Designing a minibinder for a TerB family tellurite resistance protein

This site poses a problem of mixed chemistry. Tyrosine rings and aliphatic side chains lie among acidic groups, serines and threonines, so a binder must cover nonpolar surface without stranding polar atoms that give up their water. The target is a TerB family tellurite resistance protein from Myxococcia, possibly a single domain of it, and the binder has 63 residues and two helices.

Target sequence: MNVTLTETERLTFGALLRTLIRLGGYTTPDEQEVVHSVVADLIEVPLGGNVGDVLAALLERSAERYKDDESVRAAADEVTRPEAREAIYGALYEISATETITTGESSVLDWLAARWNIRIQNADIPAG

Starting binder: QNFAPFKEWPPERKRRFLRMIDRQLAQLEEWIEEYERTGDPELGRRIIFVGNHFLADLEAIRR

Predicted structure:
Amino acid sequence: MNVTLTETERLTFGALLRTLIRLGGYTTPDEQEVVHSVVADLIEVPLGGNVGDVLAALLERSAERYKDDESVRAAADEVTRPEAREAIYGALYEISATETITTGESSVLDWLAARWNIRIQNADIPAG
Amino acid sequence: QNFAPFKEWPPERKRRFLRMIDRQLAQLEEWIEEYERTGDPELGRRIIFVGNHFLADLEAIRR
């Protein structure tokens, strides 16, 4: 069962996703299909609705609330629930991984993981 | 908790996740070859970042 995001948590996801889209593009049909599939798992789509409309509305509302890059980065502090942080981060990473992850994308995601204390077992890789 | 184990995920979500892991591996192989030729520190950082995700994602499948 997926975590149910609050409005603020959804808007923060939208703001961070807008940043990744600017950095990575995600313009091909295959990439957009992955974006929609990931969004549908994260955000509840109303009965009879479609994920494309939900996503478009979310991106528009996020742009209205977070109008510059500084405020988009500050939006991360408005998400405090660990389960929401994990769900949002996982979705953003999966979207970024639909194509070659750029230095810009990896930098944003690395910053976000640090800010949210997301454990990406990088420090725990067995010495093996 | 809201995060079900991988084996309990819907089939479409499993398939999407496995395709992501396959892409991660392919990208790591390409970057490692380029890193051996260039020593580019930005590429090294990307390798570590995606590599750590790749290992964590494999562990998530095991659970």

All structures and binding outcomes here come from computer prediction, not from the lab. Every mutation is in the binder, and target residues are labelled as such. Each variant is compared with the parent sequence, the best design so far, and its mutations are carried forward only if it improves on it.

1. Q: In the model, does Asn2Glu + Gln24Lys + Phe49His + His53Tyr tighten or loosen the complex? A: It loosens the modelled complex greatly, leaving no reliable pose. In the parent sequence, Gln24 and His53 hydrogen-bond to target Tyr93 and Tyr89 respectively, while Phe49 rests on target Tyr93, Ser106, Leu109 and Asp110. Three neighbours of one target tyrosine change together, so none can be blamed alone.

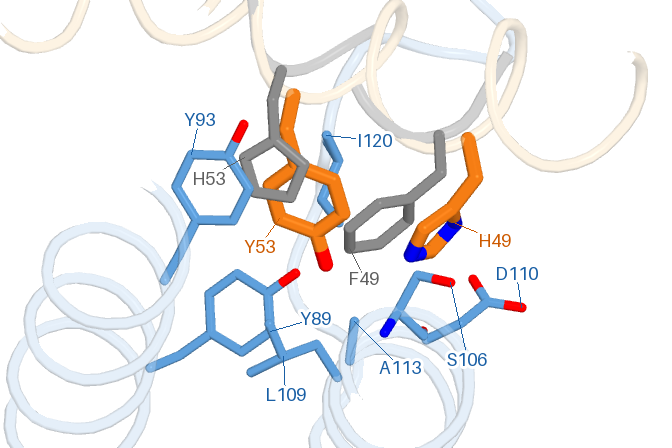
His53Tyr and Phe49His, laid onto the parent's pose near target Tyr89, Tyr93 and Leu109, with old side chains gray, new ones orange and target residues blue. These views use one predicted model apiece and draw its polar contacts as dashes; a bond that most other predictions lack is treated as absent in the text.

2. Q: How does Val50Ala affect the predicted favourability of binding? A: It goes down sharply, and the binder can no longer be placed with confidence. Val50, in the second helix, only grazes target Tyr93 and Ile101, so its contacts do not explain the loss. Its two extra methyl groups may support the packing around it.

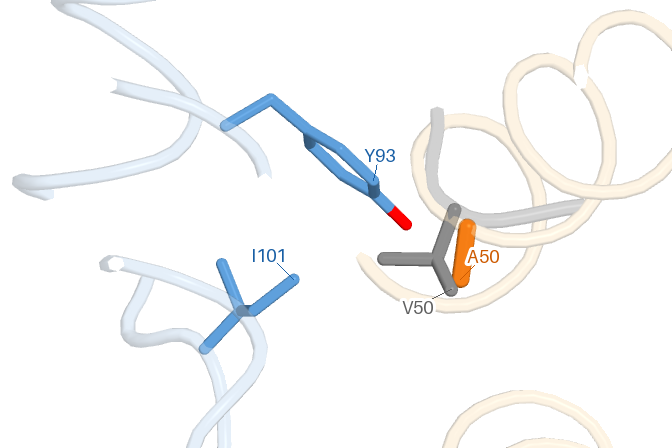
Val50Ala beside target Tyr93 and Ile101.

3. Q: Does Phe49Ile cost us anything in predicted binding? A: Yes, a great deal, and no dependable pose remains. Both side chains are hydrophobic, so hydrophobicity alone seems insufficient. Isoleucine, compact and branched near the backbone, probably fits the patch between target Tyr93 and Leu109 less well than a flat ring.

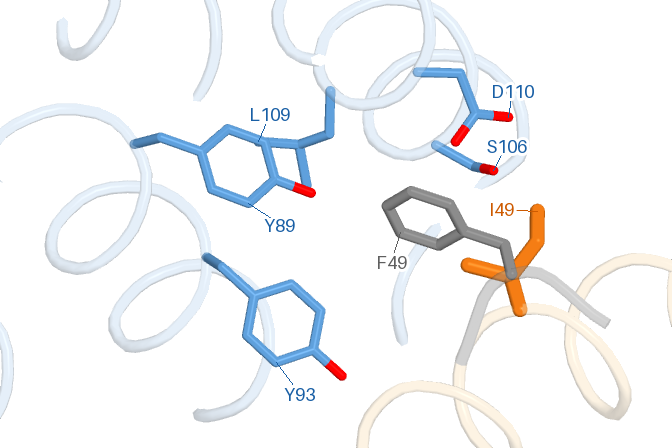
Phe49Ile among target Tyr93, Ser106, Leu109 and Asp110.

4. Q: Does Arg16Gly tighten or loosen the modelled complex? A: It loosens it drastically in the model, leaving the pose uncertain. From the first helix, Arg16 forms salt bridges with target Asp41 and Glu94, hydrogen-bonds to target Ser37 and lies against target Val38. Glycine can supply none of this and may also destabilise the helix.

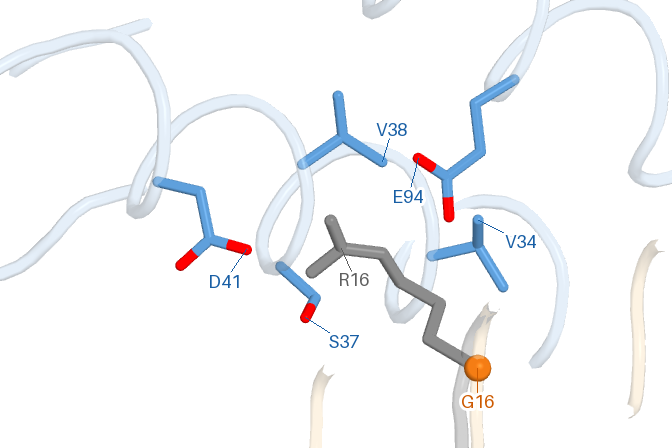
Arg16Gly, laid onto the parent's pose near target Ser37, Asp41 and Glu94.

5. Q: How is the computed favourability of binding affected by Met20Ser + Glu42Phe + Leu55Lys? A: It falls steeply. Met20 lies across target Tyr93, Glu94 and Ala97, whereas serine just brushes the alanine. Position 42 still meets target Thr103, position 55 stays clear of the target, and Val50 gains contact with target Ile101. Losing methionine's nonpolar bulk is the likeliest cause, though it is not isolated.

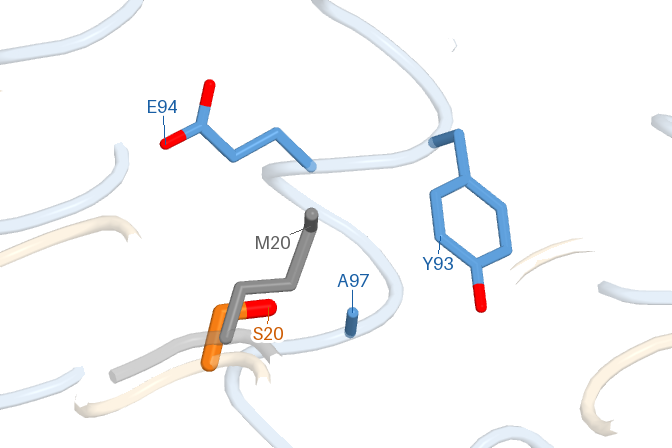
Met20Ser beside target Tyr93, Glu94 and Ala97.

6. Q: Does Arg16Ile + Arg46Phe + Phe49Leu cost any predicted binding? A: Yes, the loss is large, with no trustworthy pose. Isoleucine cannot replace the salt bridges of Arg16, and phenylalanine cannot reproduce the hydrogen bonds from Arg46 to target Thr103 and the backbone of target Ile101. The ring at 49 goes too, so the causes cannot be separated.

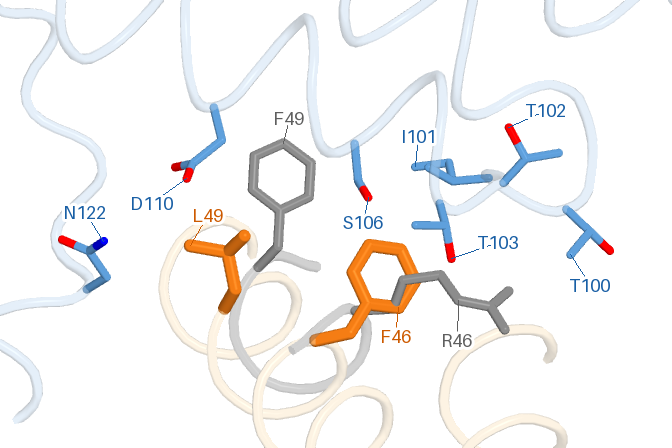
Phe49Leu and Arg46Phe, laid onto the parent's pose near target Ile101, Thr103 and Ser106.

7. Q: In the model, does Phe3Arg + Phe17Lys + Phe49Leu + Glu59Leu tighten or loosen the complex? A: Neither; predicted binding is about unchanged, so the parent sequence stays. Leu49 keeps target Ser106 and Leu109 but loses target Tyr93 and Asp110. The other mutated positions have little or no target contact. New packing by Arg23 on target Glu99 and by Asn52 on target Ile120 may compensate. Leucine is tolerable at 49, at least in this company.

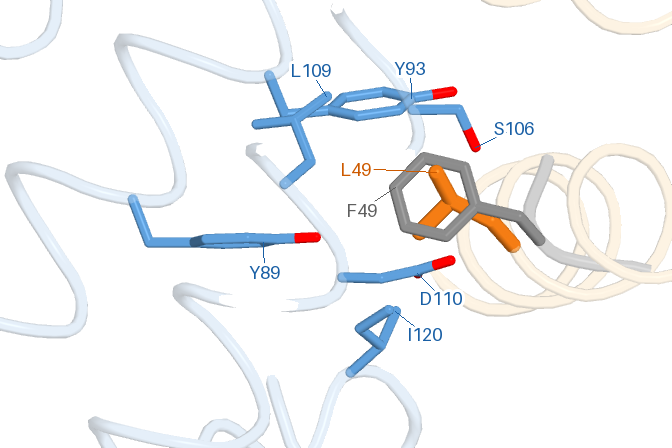
Phe49Leu among target Tyr93, Ser106 and Leu109.

8. Q: What does Asn52Pro do to the predicted favourability of binding? A: It goes up, and this variant becomes the parent sequence. Both residues only skim target Ile120 and Gln121. Elsewhere, Arg46 gains packing on target Thr100 and Ile101, and Phe49 also reaches that isoleucine, while Gln27 loses packing on target Thr100 and His53 on target Tyr89. Proline often bends a helix, and here it may reseat the second helix against the target loop.

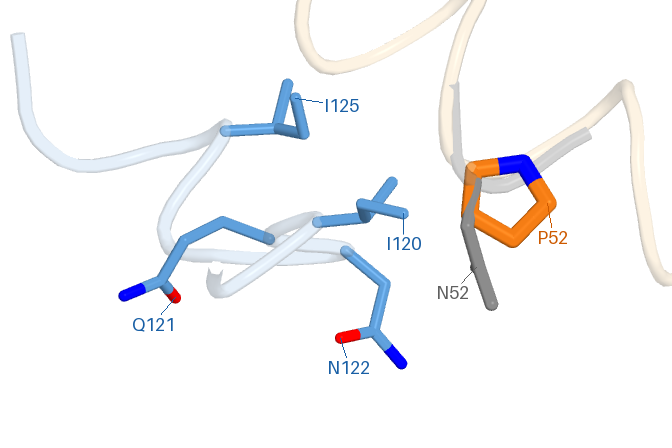
Asn52Pro beside target Ile120 and Gln121.

9. Q: Is there a predicted cost in binding from Phe17Tyr + Arg23Gln + Gln24Thr + Glu42Ser? A: Yes, a heavy one, and the model settles on no pose. In the parent sequence, Arg23 hydrogen-bonds to the backbone of target Ala97 and rests on target Thr98, and Gln24 meets target Tyr93. Positions 17 and 42 make only faint contact. Shortening the side chains at 23 and 24 is a plausible but unproven cause.

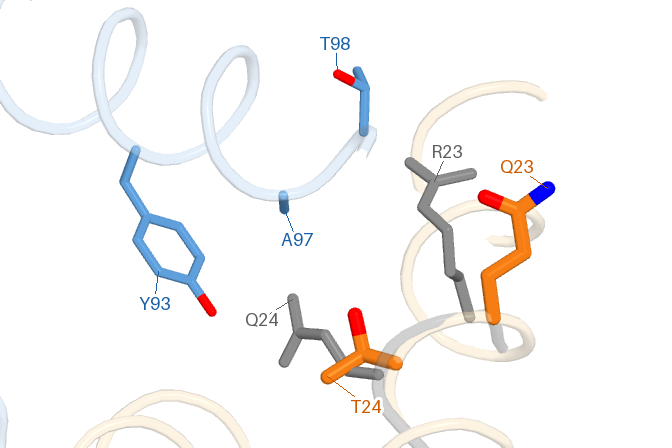
Arg23Gln and Gln24Thr, laid onto the parent's pose near target Tyr93, Ala97 and Thr98.

10. Q: Does Phe49His tighten or loosen the complex in the model? A: The modelled complex is much looser. Histidine keeps target Ile101, Ser106 and Leu109 and gains a hydrogen bond to target Asp110, but loses target Tyr93. The new bond apparently cannot repay the cost of putting a smaller, polar ring on a largely nonpolar patch.

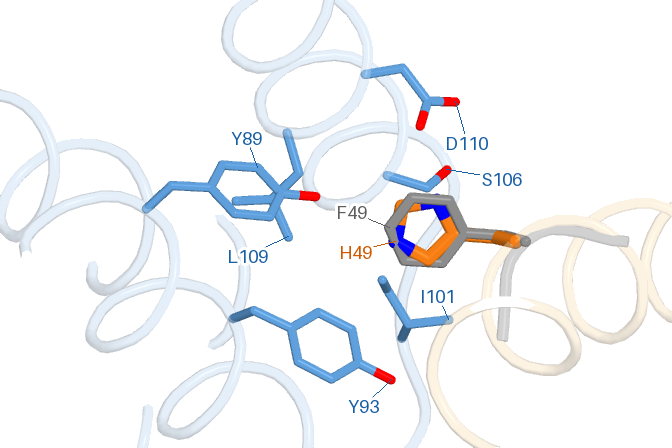
Phe49His among target Tyr93, Ile101, Leu109 and Asp110.

11. Q: How does the computed favourability of binding respond to Gln1Asn + Pro11Glu + Leu25Lys? A: It rises, and all three mutations join the parent sequence. Position 1 trades a faint contact with target Glu86 for faint ones with target Met1 and Asn2, while the binder's own Asn2 gains packing on target Glu83. Positions 11 and 25 have no lasting target contact. These small shifts do not clearly explain the gain.

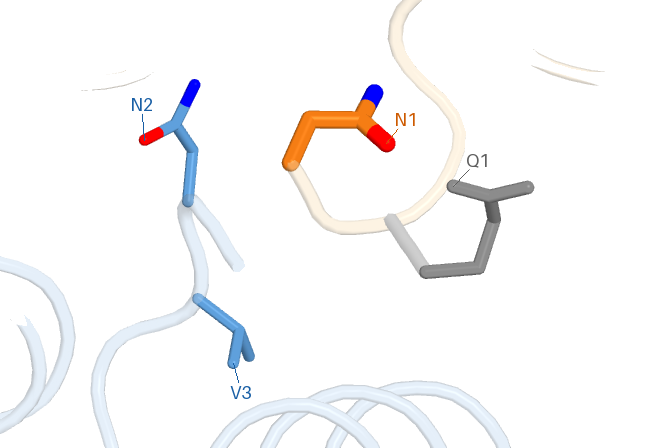
Gln1Asn near target Asn2 and Val3, with the old binder laid onto the new pose.

12. Q: Does Arg19Ala + Asp22Ala + Gln24Ser + Asp57Asn cost us any predicted binding? A: No, it gains binding in the model, and all four are carried forward. Ser24 gives up glutamine's hydrogen bond and packing on target Tyr93, and binder Asn2 loses target Glu83, so the contacts offer no explanation. Away from the target, alanines at 19 and 22 may steady the helix. Asn57, which still grazes target Tyr93, removes a negative charge near an acidic partner. Neither idea is tested separately.

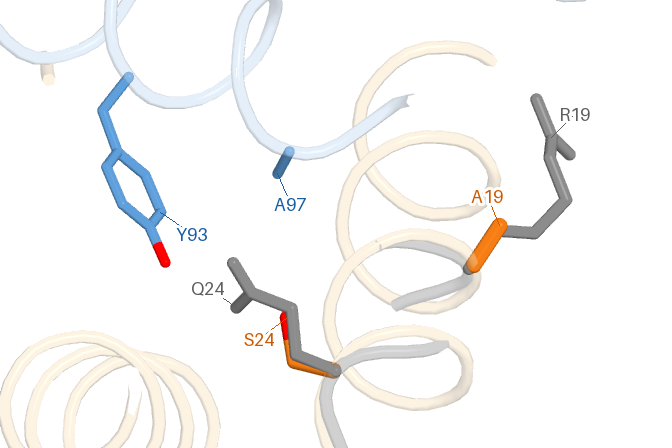
Gln24Ser and Arg19Ala, shown with target Tyr93 and Ala97.

13. Q: Does Asn2Ile + His53Ile + Arg63Val tighten or loosen the modelled complex? A: It loosens it severely, and no credible pose is predicted. His53 hydrogen-bonds to target Tyr89 and sits against target Tyr93 and Ile120, whereas the other two positions contribute little contact. Isoleucine has neither the ring nor its nitrogens, making 53 the main suspect.

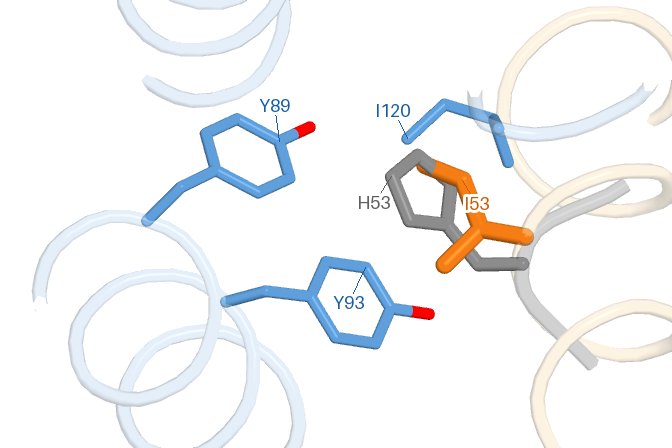
His53Ile, laid onto the parent's pose near target Tyr89, Tyr93 and Ile120.

14. Q: How is the predicted favourability of binding affected by Asn2Ala + Val50Phe + Pro52Ser + His53Trp? A: It drops a long way, with no reliable pose. Two bulkier side chains arrive near target Tyr93 and may crowd it, and the histidine that bonds to target Tyr89 is gone. The helpful proline is removed as well, so blame cannot be assigned.

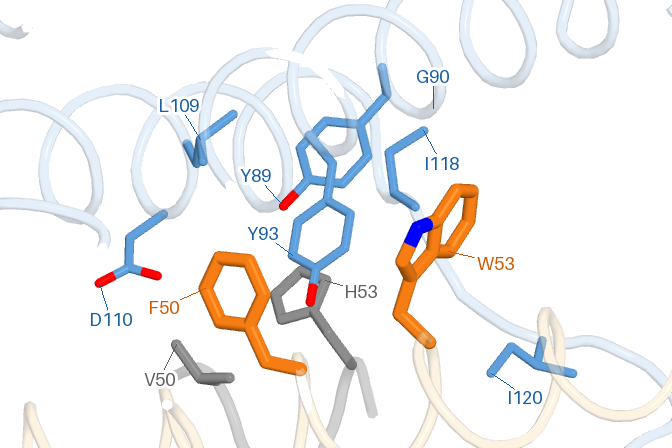
His53Trp and Val50Phe near target Tyr89, Tyr93 and Ile120.

15. Q: Does Phe49Met cost anything in computed binding? A: Yes, much is lost, and the binder's position becomes uncertain. Phe49 spans target Tyr93, Ile101, Ser106, Leu109 and Asp110. Methionine is nonpolar and long, but its flexible chain presumably fills this space less well than the rigid ring.

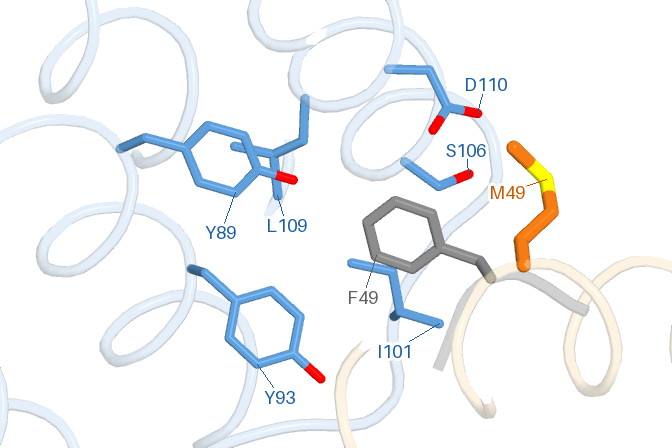
Phe49Met, laid onto the parent's pose near target Tyr93, Ile101 and Leu109.

16. Q: In the model, does Phe17Tyr + Arg23His + Arg63Asn tighten or loosen the complex? A: It loosens the modelled complex. Arg23 hydrogen-bonds to the backbone of target Ala97 and Thr98, which histidine only brushes. Gln27 gains a hydrogen bond to target Thr100, but Arg46 loses packing on target Ile101. Contacts at 17 and 63 are unchanged, so the loss of arginine's reach at 23 is the likely cause, though not an isolated one.

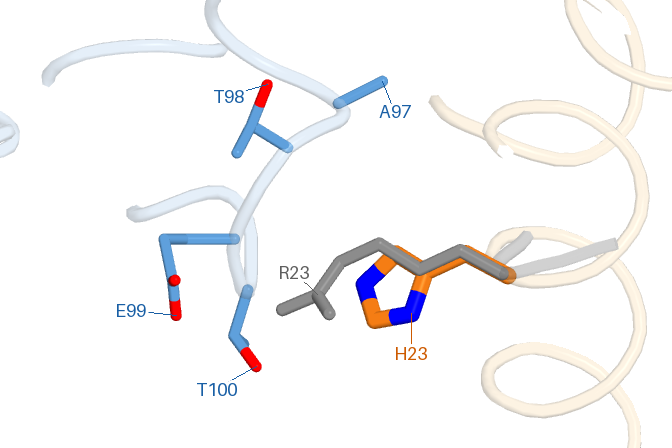
Arg23His beside target Ala97, Thr98 and Glu99.

17. Q: What happens to the predicted favourability of binding with Asn2Met? A: It is essentially unaffected, and the parent sequence stays. Asparagine scarcely meets the target's first two residues, while methionine lies against target Glu83. A contact from the binder's probably mobile tail seems to add little.

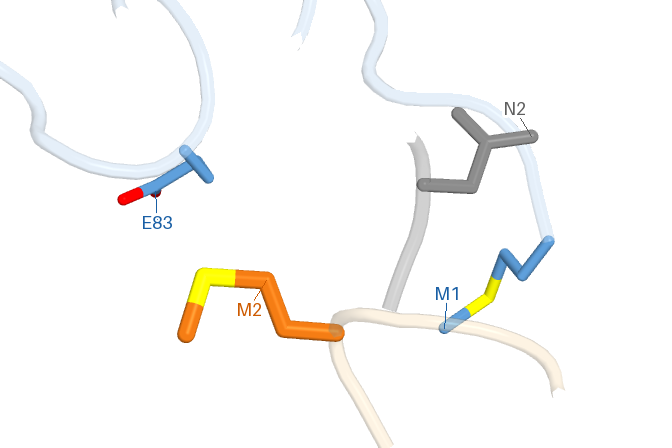
Asn2Met near target Met1 and Glu83, with the old binder laid onto the new pose.

18. Q: Does Arg23Glu + Glu42Gln + Phe49Leu + Val50Ile cost us any predicted binding? A: Yes, a large amount, and no dependable pose is found. Glutamate at 23 cannot donate hydrogen bonds to the target's backbone and adds negative charge near an acidic surface. Glu42, which bonds to target Thr103, changes too, as do two positions already shown to be sensitive. Any of these could contribute.

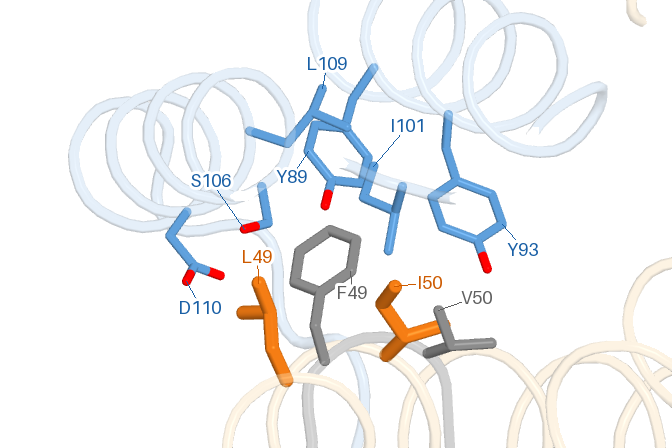
Phe49Leu and Val50Ile, laid onto the parent's pose near target Tyr93, Ile101 and Leu109.

The best design overall is variant 12, which carries Gln1Asn + Pro11Glu + Arg19Ala + Asp22Ala + Gln24Ser + Leu25Lys + Asn52Pro + Asp57Asn. Its predicted binding is far better than the starting binder's, and its interface is modelled with confidence.

Final binder: NNFAPFKEWPEERKRRFLAMIARSKAQLEEWIEEYERTGDPELGRRIIFVGPHFLANLEAIRR

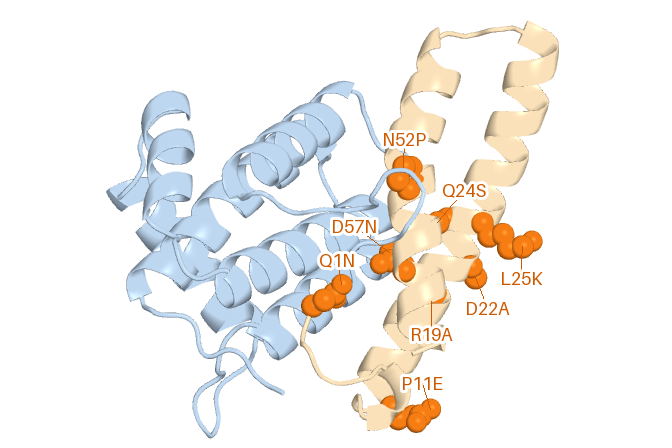
The whole final complex, with the target pale blue, the binder pale orange and side chains that differ from the start as orange spheres.

What does this target want from a binder? The predictions favour arginine at 16, for the target's Asp41, Glu94 and Ser37, and phenylalanine at 49, for the patch around target Tyr93, Ile101 and Leu109. They also favour valine at 50 and proline at 52, although neither makes much direct contact.

With less certainty, since these positions change only alongside others, they favour a long nonpolar methionine at 20, a far-reaching arginine donor at 23, and histidine at 53 to bond with target Tyr89. Arg46 and Glu42 complete the modelled interface along target residues 100 to 103.

The predictions argue against stripping the side chain from 16, shrinking 50, or putting isoleucine, methionine or histidine at 49, where leucine holds up in only one of three combinations. The modelled gains all come with the central side chains left intact and with changes at the rim of the interface or beyond it.